A glutamate on an exposed strand of the target sat at the centre of the binding site, surrounded by side chains from both chains of an antibody Fv. The target was a hypervirulence associated protein TUDOR domain-containing protein from Saccharomonospora, or possibly one domain of it. Nothing was measured in a lab: every structure was predicted, and every effect was judged by computation.

Target sequence: MAEFKKGDRVRWDAGNQSSVGTVERKITSDTEAGGRSVRASEEHPQYLVRSEKSGKTAVHHPDKLHKAD

Starting antibody: VH: EVKLDETGGGLVQPGRPMKLSCVASGFTFSKFVMNWVRQSPEKGLEWVAQISRKELLGETYYSDSVKGRFTISRDDSKSSVYLQMNNLRAEDMGIYYCTSRNVYVDYWGQGTLVTVSA VL: DVVMTQTPLSLPVSLGDQASISCRSSQSLEDSYGTNWLHWYLQKPGQSPKLLIYKASTRASGVPDRFSGSGSGTDFTLKISRVEAEDLGVYFCSQVLQVPYTFGGGTKLEIK

Here is the predicted structure of the unmutated complex.
Amino acid sequence: MAEFKKGDRVRWDAGNQSSVGTVERKITSDTEAGGRSVRASEEHPQYLVRSEKSGKTAVHHPDKLHKAD
Amino acid sequence: EVKLDETGGGLVQPGRPMKLSCVASGFTFSKFVMNWVRQSPEKGLEWVAQISRKELLGETYYSDSVKGRFTISRDDSKSSVYLQMNNLRAEDMGIYYCTSRNVYVDYWGQGTLVTVSA
Amino acid sequence: DVVMTQTPLSLPVSLGDQASISCRSSQSLEDSYGTNWLHWYLQKPGQSPKLLIYKASTRASGVPDRFSGSGSGTDFTLKISRVEAEDLGVYFCSQVLQVPYTFGGGTKLEIK
């Protein structure tokens, strides 16, 4: 599993779009974040990210995130 | 014992503001996402607003019907959530519940009645 | 917005009957881990709603085992195996997959 930390610049695809942003938080338990219900655990974390362009947050599985230069 | 206690409802004229408060006890408030949900005979249950945990940036979300007019906020030191309602309309009438949720529980208050009357 | 459609709107029963309530969503409520973000609530007269079933099929604490939830995706069912007087009231389903969270129109369980 890829691991990210707060401040990492990342890229992800959301529907037909590609976004770039920053990792804000690691989520390690079930919660509501980014406007949705999130399944997460210590073993299977998700990440709260903030888009550079829109400033909006989203929650993504580490498989969907790639480090960006 | 878990308790959510809404206050601040009452009669208000269209176009005027009103602020709702909800005080929580019996659980660790800072670990819960807070929502406001309203209920009217005509529209049933409607989600109004959400504020996330401060650990997760305290992001706020609003239904389209209240966006730009209502502001949700929280004060974890007072175990309280608030709803500032500006430019109230007849369509905003109803019983307003604060709710708190984590993985396993979903607590609701008793509600506070908001009446908007010309 | 995800539209939630409950049927029936009114469900008259005799005590001891089985009751079944349907909830359908305009889009799938299943996340990528297979979790269905659908909750059921009961609102008794003069009370606020109380959680009965969360994540489609898990009973909330203190809810009797005569209540069961099932379904996935867009089609969900709440069943009560033997209706008791304290079960009477209005039942709501709600999607909590994503904002705006939305509710079904309610099903009134009443004596007939």
């Amino acid at each position: 599993m890829a691991e990210f930390k707060k401040g990492d610049r990342v890229r992800w695809d959301a529907g037909n779009q590609s976004s770039v942003g920053t990792v804000e938080r690691k989520i390690t338990s079930d919660t509501e974040a980014g406007g949705r219900s999130v399944r997460a655990s210590e073993e299977h974390p998700q990440y709260l990210v903030r888009s550079e362009k829109s400033g909006k947050t989203a929650v993504h599985h580490p498989d969907k995130l790639h480090k960006a230069d | 014992e878990v308790k959510l206690d809404e206050t601040g409802g009452g009669l208000v004229q269209p176009g005027r503001p009103m602020k709702l408060s909800c005080v929580a006890s019996g659980f660790t408030f800072s670990k819960f996402v807070m929502n406001w949900v309203r209920q009217s005979p005509e529209k049933g249950l409607e989600w109004v607003a959400q504020i996330s945990r401060k650990e997760l940036l305290g992001e706020t979300y609003y239904s389209d019907s209240v966006k730009g007019r209502f502001t949700i906020s929280r004060d974890d030191s007072k175990s309280s959530v608030y709803l500032q309602m500006n430019n109230l309309r007849a369509e905003d009438m109803g019983i307003y519940y604060c709710t708190s949720r984590n993985v396993y529980v979903d607590y609701w208050g008793q509600g506070t009645l908001v009446t908007v009357s010309a | 917005d995800v539209v939630m459609t409950q049927t029936p709107l009114s469900l008259p029963v005799s005590l001891g009957d089985q009751a079944s309530i349907s909830c359908r969503s305009s889009q799938s409520l299943e996340d990528s881990y297979g979790t269905n973000w659908l909750h059921w609530y009961l609102q008794k007269p003069g009370q606020s709603p109380k959680l009965l079933i969360y994540k489609a099929s898990t009973r909330a604490s203190g809810v009797p085992d005569r209540f069961s939830g099932s379904g996935s995706g867009t089609d969900f069912t709440l069943k009560i195996s033997r209706v008791e007087a304290e079960d009477l009231g209005v039942y709501f389903c709600s999607q909590v997959l994503q904002v705006p969270y939305t509710f079904g129109g309610g099903t009134k369980l009443e004596i007939k």

Heavy- and light-chain residues carry the prefixes H: and L:, and target residues carry none. Numbering runs sequentially along each chain rather than following an antibody scheme.

In the starting model, that glutamate, E32, formed a salt bridge with H:R101, accepted hydrogen bonds from H:Q50 and L:Y101, and rested against H:V33. CDR-L3 paired with the backbone of G35 and S37, CDR-L1 covered R39, and CDR-H2 lay across R25, T31 and L48. Each mutant was built from and compared with the reference, meaning the best design so far.

The first mutant combined L to R at position H:56, Y to R at L:33 and Y to W at L:101. The leucine had packed against R25 and T31, L:Y33 against R39 and H61, and L:Y101 had hydrogen-bonded to E32. It came out far behind in the prediction. No reliable pose emerged, so repulsion between arginines and crowding at E32 were only possible explanations.

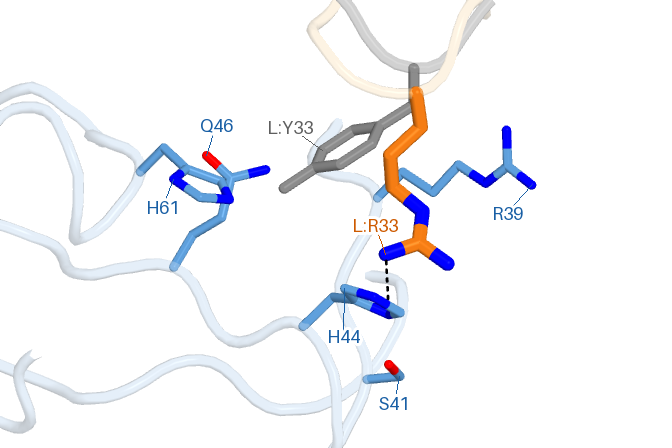
Y to R at L:33 near R39 and H61, with the old side chain gray, the new one orange and target residues blue. Here and below, any dashes link polar atoms that lie close in one sampled model; only those that persist from model to model count as bonds in the text.

Next came L to S at position H:57, where the CDR-H2 leucine had rested on E24 and L48. This was expected to reduce affinity. Serine only grazed that surface, and H:E59 lost its salt bridge to R50 while gaining a hydrogen bond to the T57 backbone. The small polar side chain probably could not replace leucine's packing.

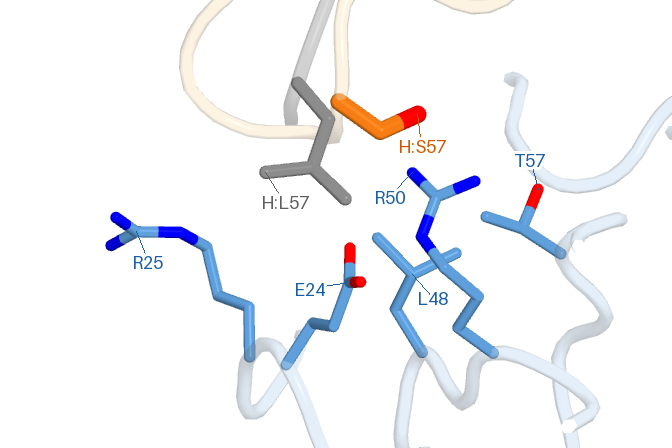
L to S at H:57, with E24, L48, R50 and T57.

Q to H at position H:50 was paired with K to R at L:55. The glutamine had hydrogen-bonded to E32, and the lysine had formed a salt bridge with D30. The pair came out ahead in the prediction and became the reference. Histidine packed against E32, while arginine kept the D30 bridge despite lying near the positive R39. H:E59 traded its R50 bridge for a hydrogen bond to the G34 backbone. A snugger fit around either acidic residue may have helped, but neither mutation was tested alone.

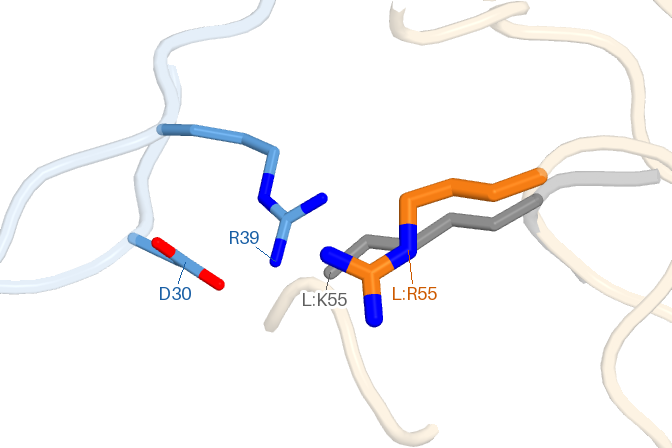
K to R at L:55, with D30 and R39.

The following mutant carried S to P at position H:52, Y to T at H:104 and R to Y at L:55. The serine had only brushed E32 and the tyrosine D30, whereas the arginine bridged to D30. A large reduction in affinity was expected. The complex could not be modelled with confidence; proline may have distorted CDR-H2, or the lost charge pair may have mattered.

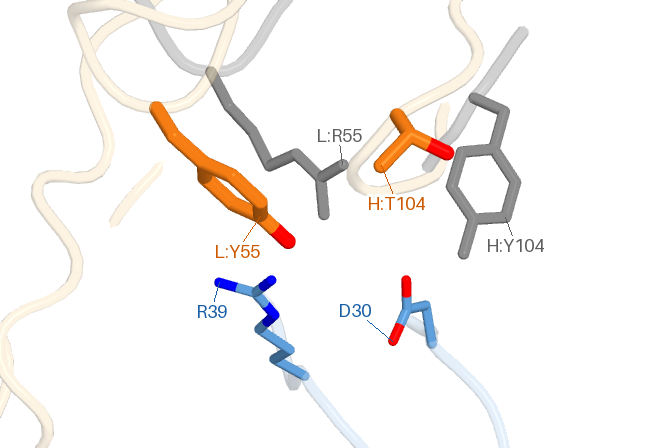
R to Y at L:55 and Y to T at H:104, with D30 and R39.

R to L at position L:55, Q to L at L:98 and Y to H at L:101 replaced, respectively, the D30 bridge, a faint contact with G35 and R36, and a ring that packed and hydrogen-bonded against E32. The prediction put this mutant behind. L:L55 made no stable contact, L:L98 stayed peripheral, and L:H101 kept the hydrogen bond without the packing. Packing on G34 and R39 also thinned. A looser hold on the two acids was a plausible cause.

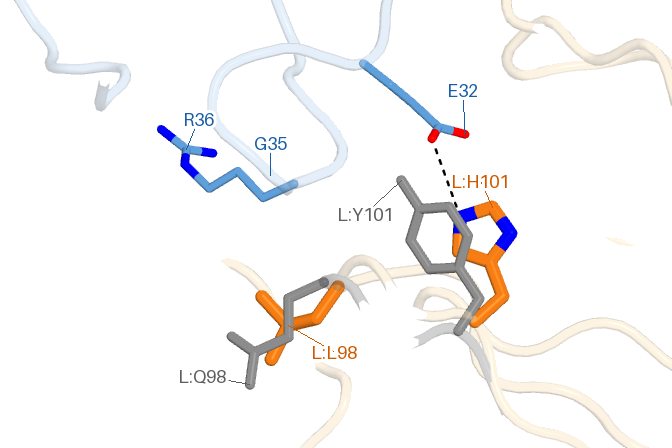
Y to H at L:101 and Q to L at L:98, with E32, G35 and R36.

L to R at position H:56 returned, now with L to T at L:97. The first leucine had lain on R25 and T31, and the second had paired backbone to backbone with S37. This mutant came out far behind in the prediction, with no trustworthy pose. Both mutants containing H:R56 had fared this way, which suggested, without isolating it, that positive charge was unwelcome beside R25.

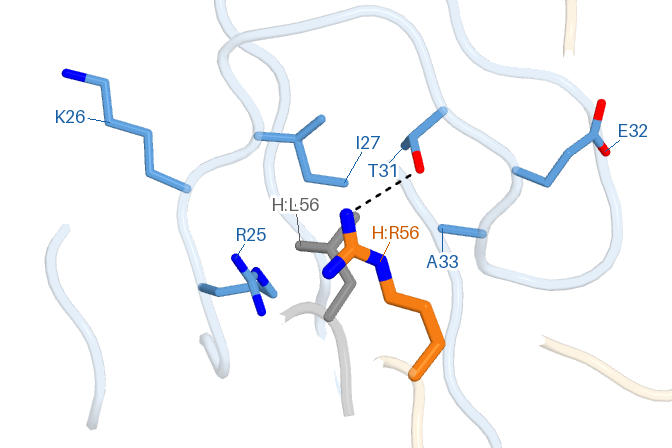
L to R at H:56, with R25, I27 and T31.

The same leucine, on R25 and T31, was then changed alone: L to Y at position H:56. The mutation was expected to enhance affinity and was carried forward. Tyrosine kept both contacts and also reached I27. Its broad, uncharged ring probably covered more of the strand without repelling the arginine.

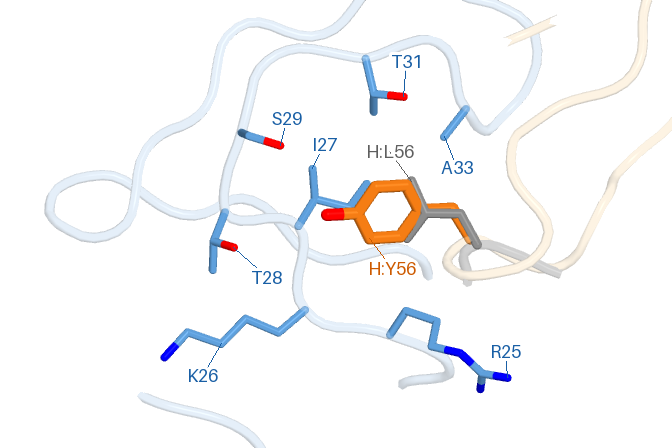
L to Y at H:56, with R25, I27, T31 and A33.

R to K at position H:101 altered the CDR-H3 residue that bridged to E32. It came out behind in the prediction. Lysine still formed the bridge and packed on E32, and H:H50 even gained a hydrogen bond there, so the contacts did not explain the result. Arginine's flat guanidinium group may simply have matched the carboxylate better.

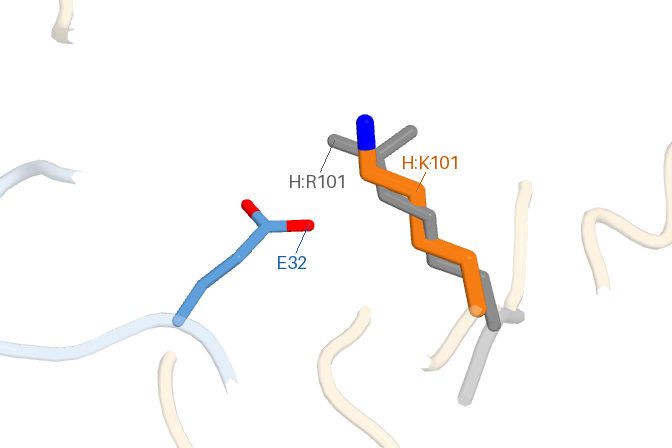
R to K at H:101, with E32.

Y to S at position L:33 came with L to D at L:97 and Q to S at L:98. In this reference the tyrosine packed on H61, the leucine paired with the S37 backbone, and the glutamine packed on R36. Affinity was expected to fall. Both CDR-L3 contacts survived and L:R55 gained packing on R39, but L:S33 left H61 and merely skimmed R39. Losing the aromatic ring was one likely contributor.

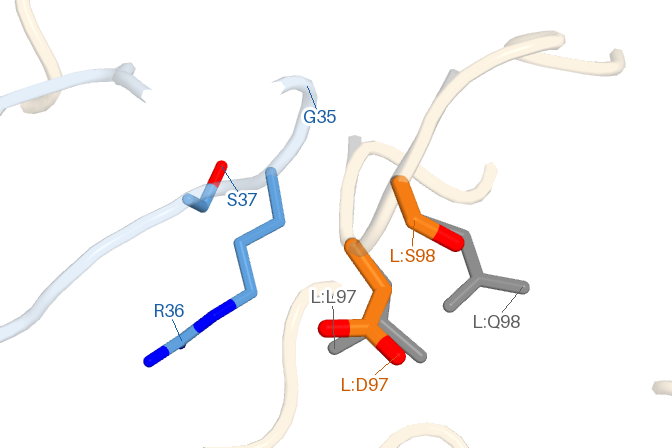
L to D at L:97 and Q to S at L:98, with G35, R36 and S37.

E to V at position H:59 was combined with Y to F at L:101. The glutamate had hydrogen-bonded to T57 and the G34 backbone, and the tyrosine to E32. In the prediction, the pair landed far behind. Both new side chains made only glancing contact, and a new bridge from H:E55 to R25 accompanied lost packing on R39. Removing polar groups at two anchoring points probably let the antibody shift.

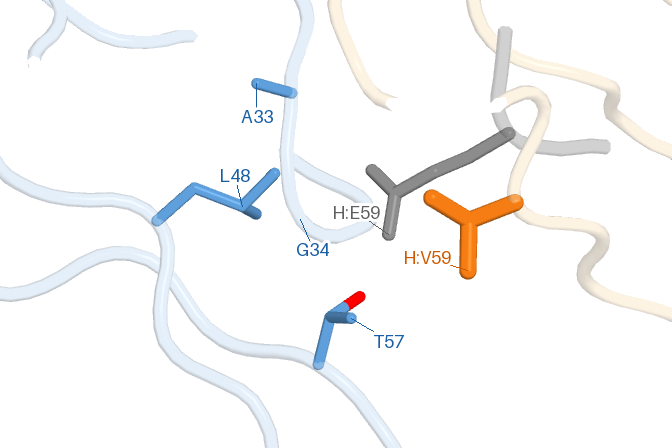
E to V at H:59, with G34, L48 and T57.

Another mutant joined V to A at position H:103, W to Y at L:37 and L to Y at L:97. The valine had packed on D30, the framework tryptophan on S37 and R39, and the leucine had paired with the S37 backbone. It came out ahead in the prediction, and all three mutations entered the reference. H:A103 still touched D30, L:Y37 packed on S37 alone, and L:Y97 kept the backbone bond. With no contact gained, the reason was unclear, and no single mutation could take the credit.

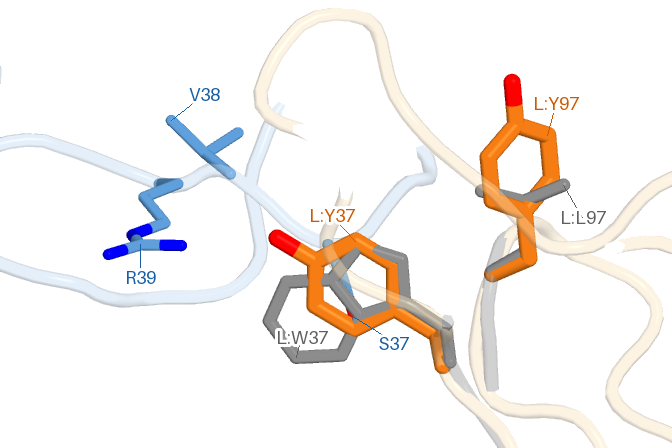
W to Y at L:37 and L to Y at L:97, with S37, V38 and R39.

R to F at position H:101 put an aromatic ring in place of the salt-bridge partner of E32. This was expected to reduce affinity sharply. Phenylalanine hardly reached the glutamate, and contacts rearranged elsewhere, with H:E59 releasing G34 and L:Y33 leaving R39. An enclosed carboxylate probably needed a positive charge beside it.

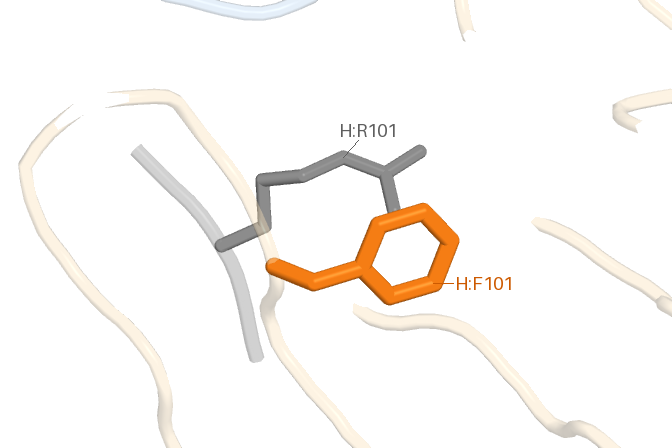
R to F at H:101, with the old binder laid onto the new pose.

V to T at position L:96 added a hydroxyl to a residue whose backbone hydrogen-bonded to S37. The mutant fell behind in the prediction. Threonine bonded to S37 through both backbone and side chain, and L:Y33 and L:Y37 gained contacts, but L:Y97 lost its backbone pairing with S37. The new bonds may have come at the cost of a better loop alignment.

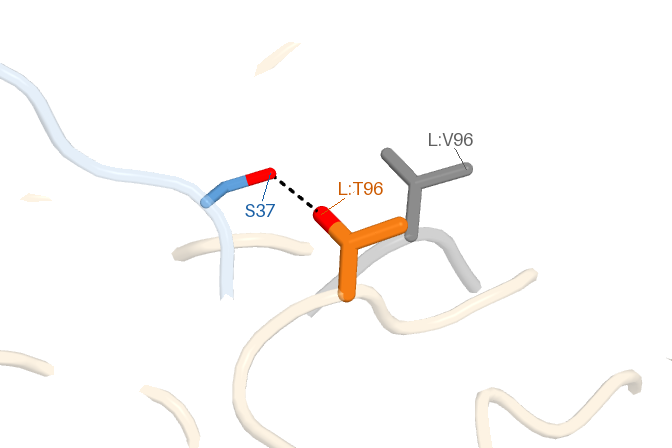
V to T at L:96, with S37.

R to K at position H:101 then reappeared alongside Y to M at L:37, changing the residues that bridged to E32 and packed on S37. The expected loss of affinity was large. Both contacts persisted and L:Y33 reached H44 and Q46, yet L:V96 and L:Y97 lost their backbone hydrogen bonds to S37. Since lysine alone had cost less, methionine probably added to the damage, perhaps by unsettling CDR-L3.

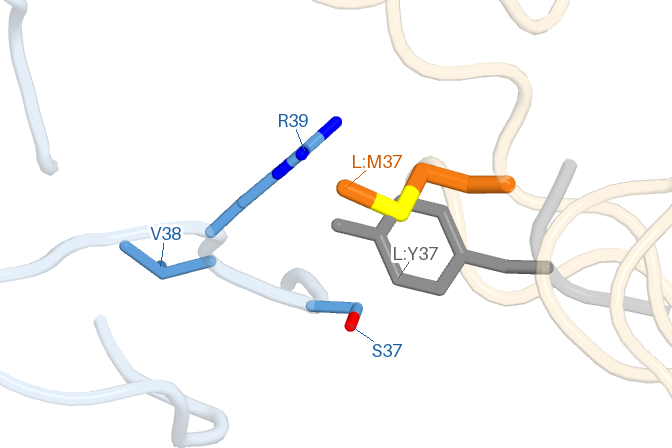
Y to M at L:37, with S37, V38 and R39.

Y to D at position L:97 changed a residue that held S37 through its backbone. It came out far behind in the prediction. Aspartate formed a salt bridge with R36, but the backbone pairing disappeared, as did the bond from H:E59 to G34. The bridge may have drawn the loop out of register. Aspartate had kept the pairing in an earlier mutant, so this effect seemed to depend on the surrounding residues.

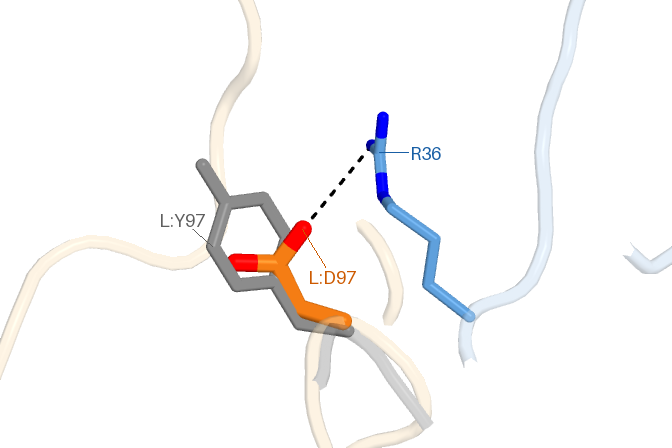
Y to D at L:97, with R36 and with the old binder laid onto the new pose.

E to N at position H:59 was tried with Y to L at L:33. The glutamate had hydrogen-bonded to G34 and T57 and packed on L48 and T57, while the tyrosine lay against R39. Together they were expected to reduce affinity greatly. No dependable pose was available to explain this, though both replacements were shorter and may have failed to reach their partners.

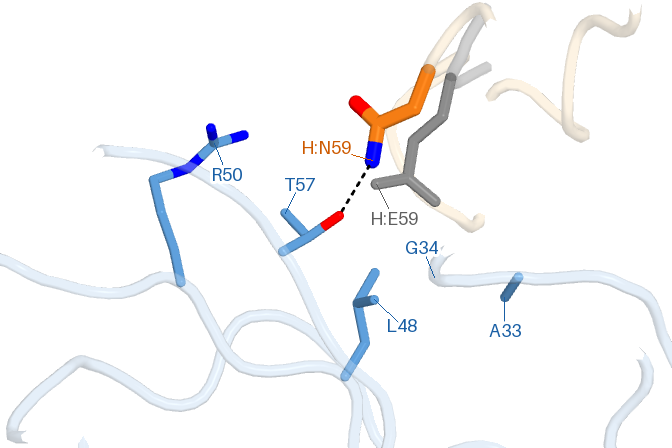
E to N at H:59, with G34, L48, R50 and T57.

Q to E at position L:98 placed a charge on a residue that only lightly touched G35 and R36. The prediction left it far behind. Glutamate remained just as peripheral, while H:E59 lost its bond to G34 and L:Y33 its packing on R39. The local contacts did not account for so large an effect.

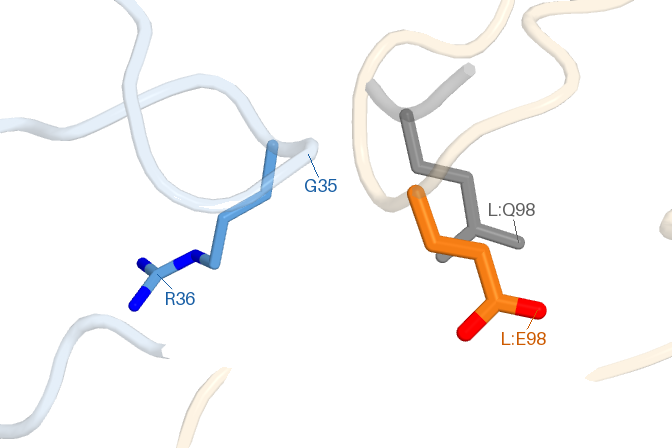
Q to E at L:98, with G35 and R36.

The best design was therefore the reference carrying H:H50, H:Y56, H:A103, L:Y37, L:R55 and L:Y97. It came out far ahead of the starting antibody in the prediction, with a confidently modelled interface.

Final antibody: VH: EVKLDETGGGLVQPGRPMKLSCVASGFTFSKFVMNWVRQSPEKGLEWVAHISRKEYLGETYYSDSVKGRFTISRDDSKSSVYLQMNNLRAEDMGIYYCTSRNAYVDYWGQGTLVTVSA VL: DVVMTQTPLSLPVSLGDQASISCRSSQSLEDSYGTNYLHWYLQKPGQSPKLLIYRASTRASGVPDRFSGSGSGTDFTLKISRVEAEDLGVYFCSQVYQVPYTFGGGTKLEIK

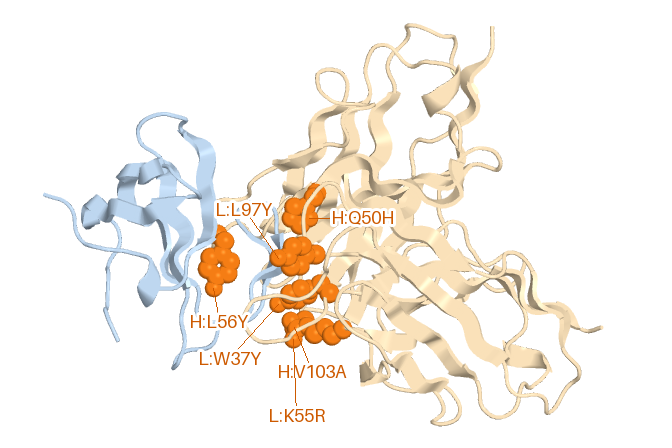
The whole final complex, with the target pale blue, the binder pale orange and side chains that differ from the start as orange spheres.

The predictions favored a binder that enclosed E32 with arginine at H:101, tyrosine at L:101 and packing from H:V33 and H:H50, and that met D30 with a positive residue at L:55. Along R25, I27 and L48 they favored large, uncharged side chains: tyrosine at H:56 and leucine at H:57. They also favored keeping the CDR-L3 backbone at L:96, L:97 and L:99 bonded to S37 and G35. Glutamate at H:59 and tyrosine at L:33 looked worth keeping, although that evidence, like that for H:50, L:55 and L:101, came only from combined mutations. The predictions argued against lysine or phenylalanine at H:101, acidic residues at L:97 or L:98, and probably arginine at H:56. An added hydrogen bond or salt bridge brought no predicted gain when backbone pairing with S37 was lost along the way.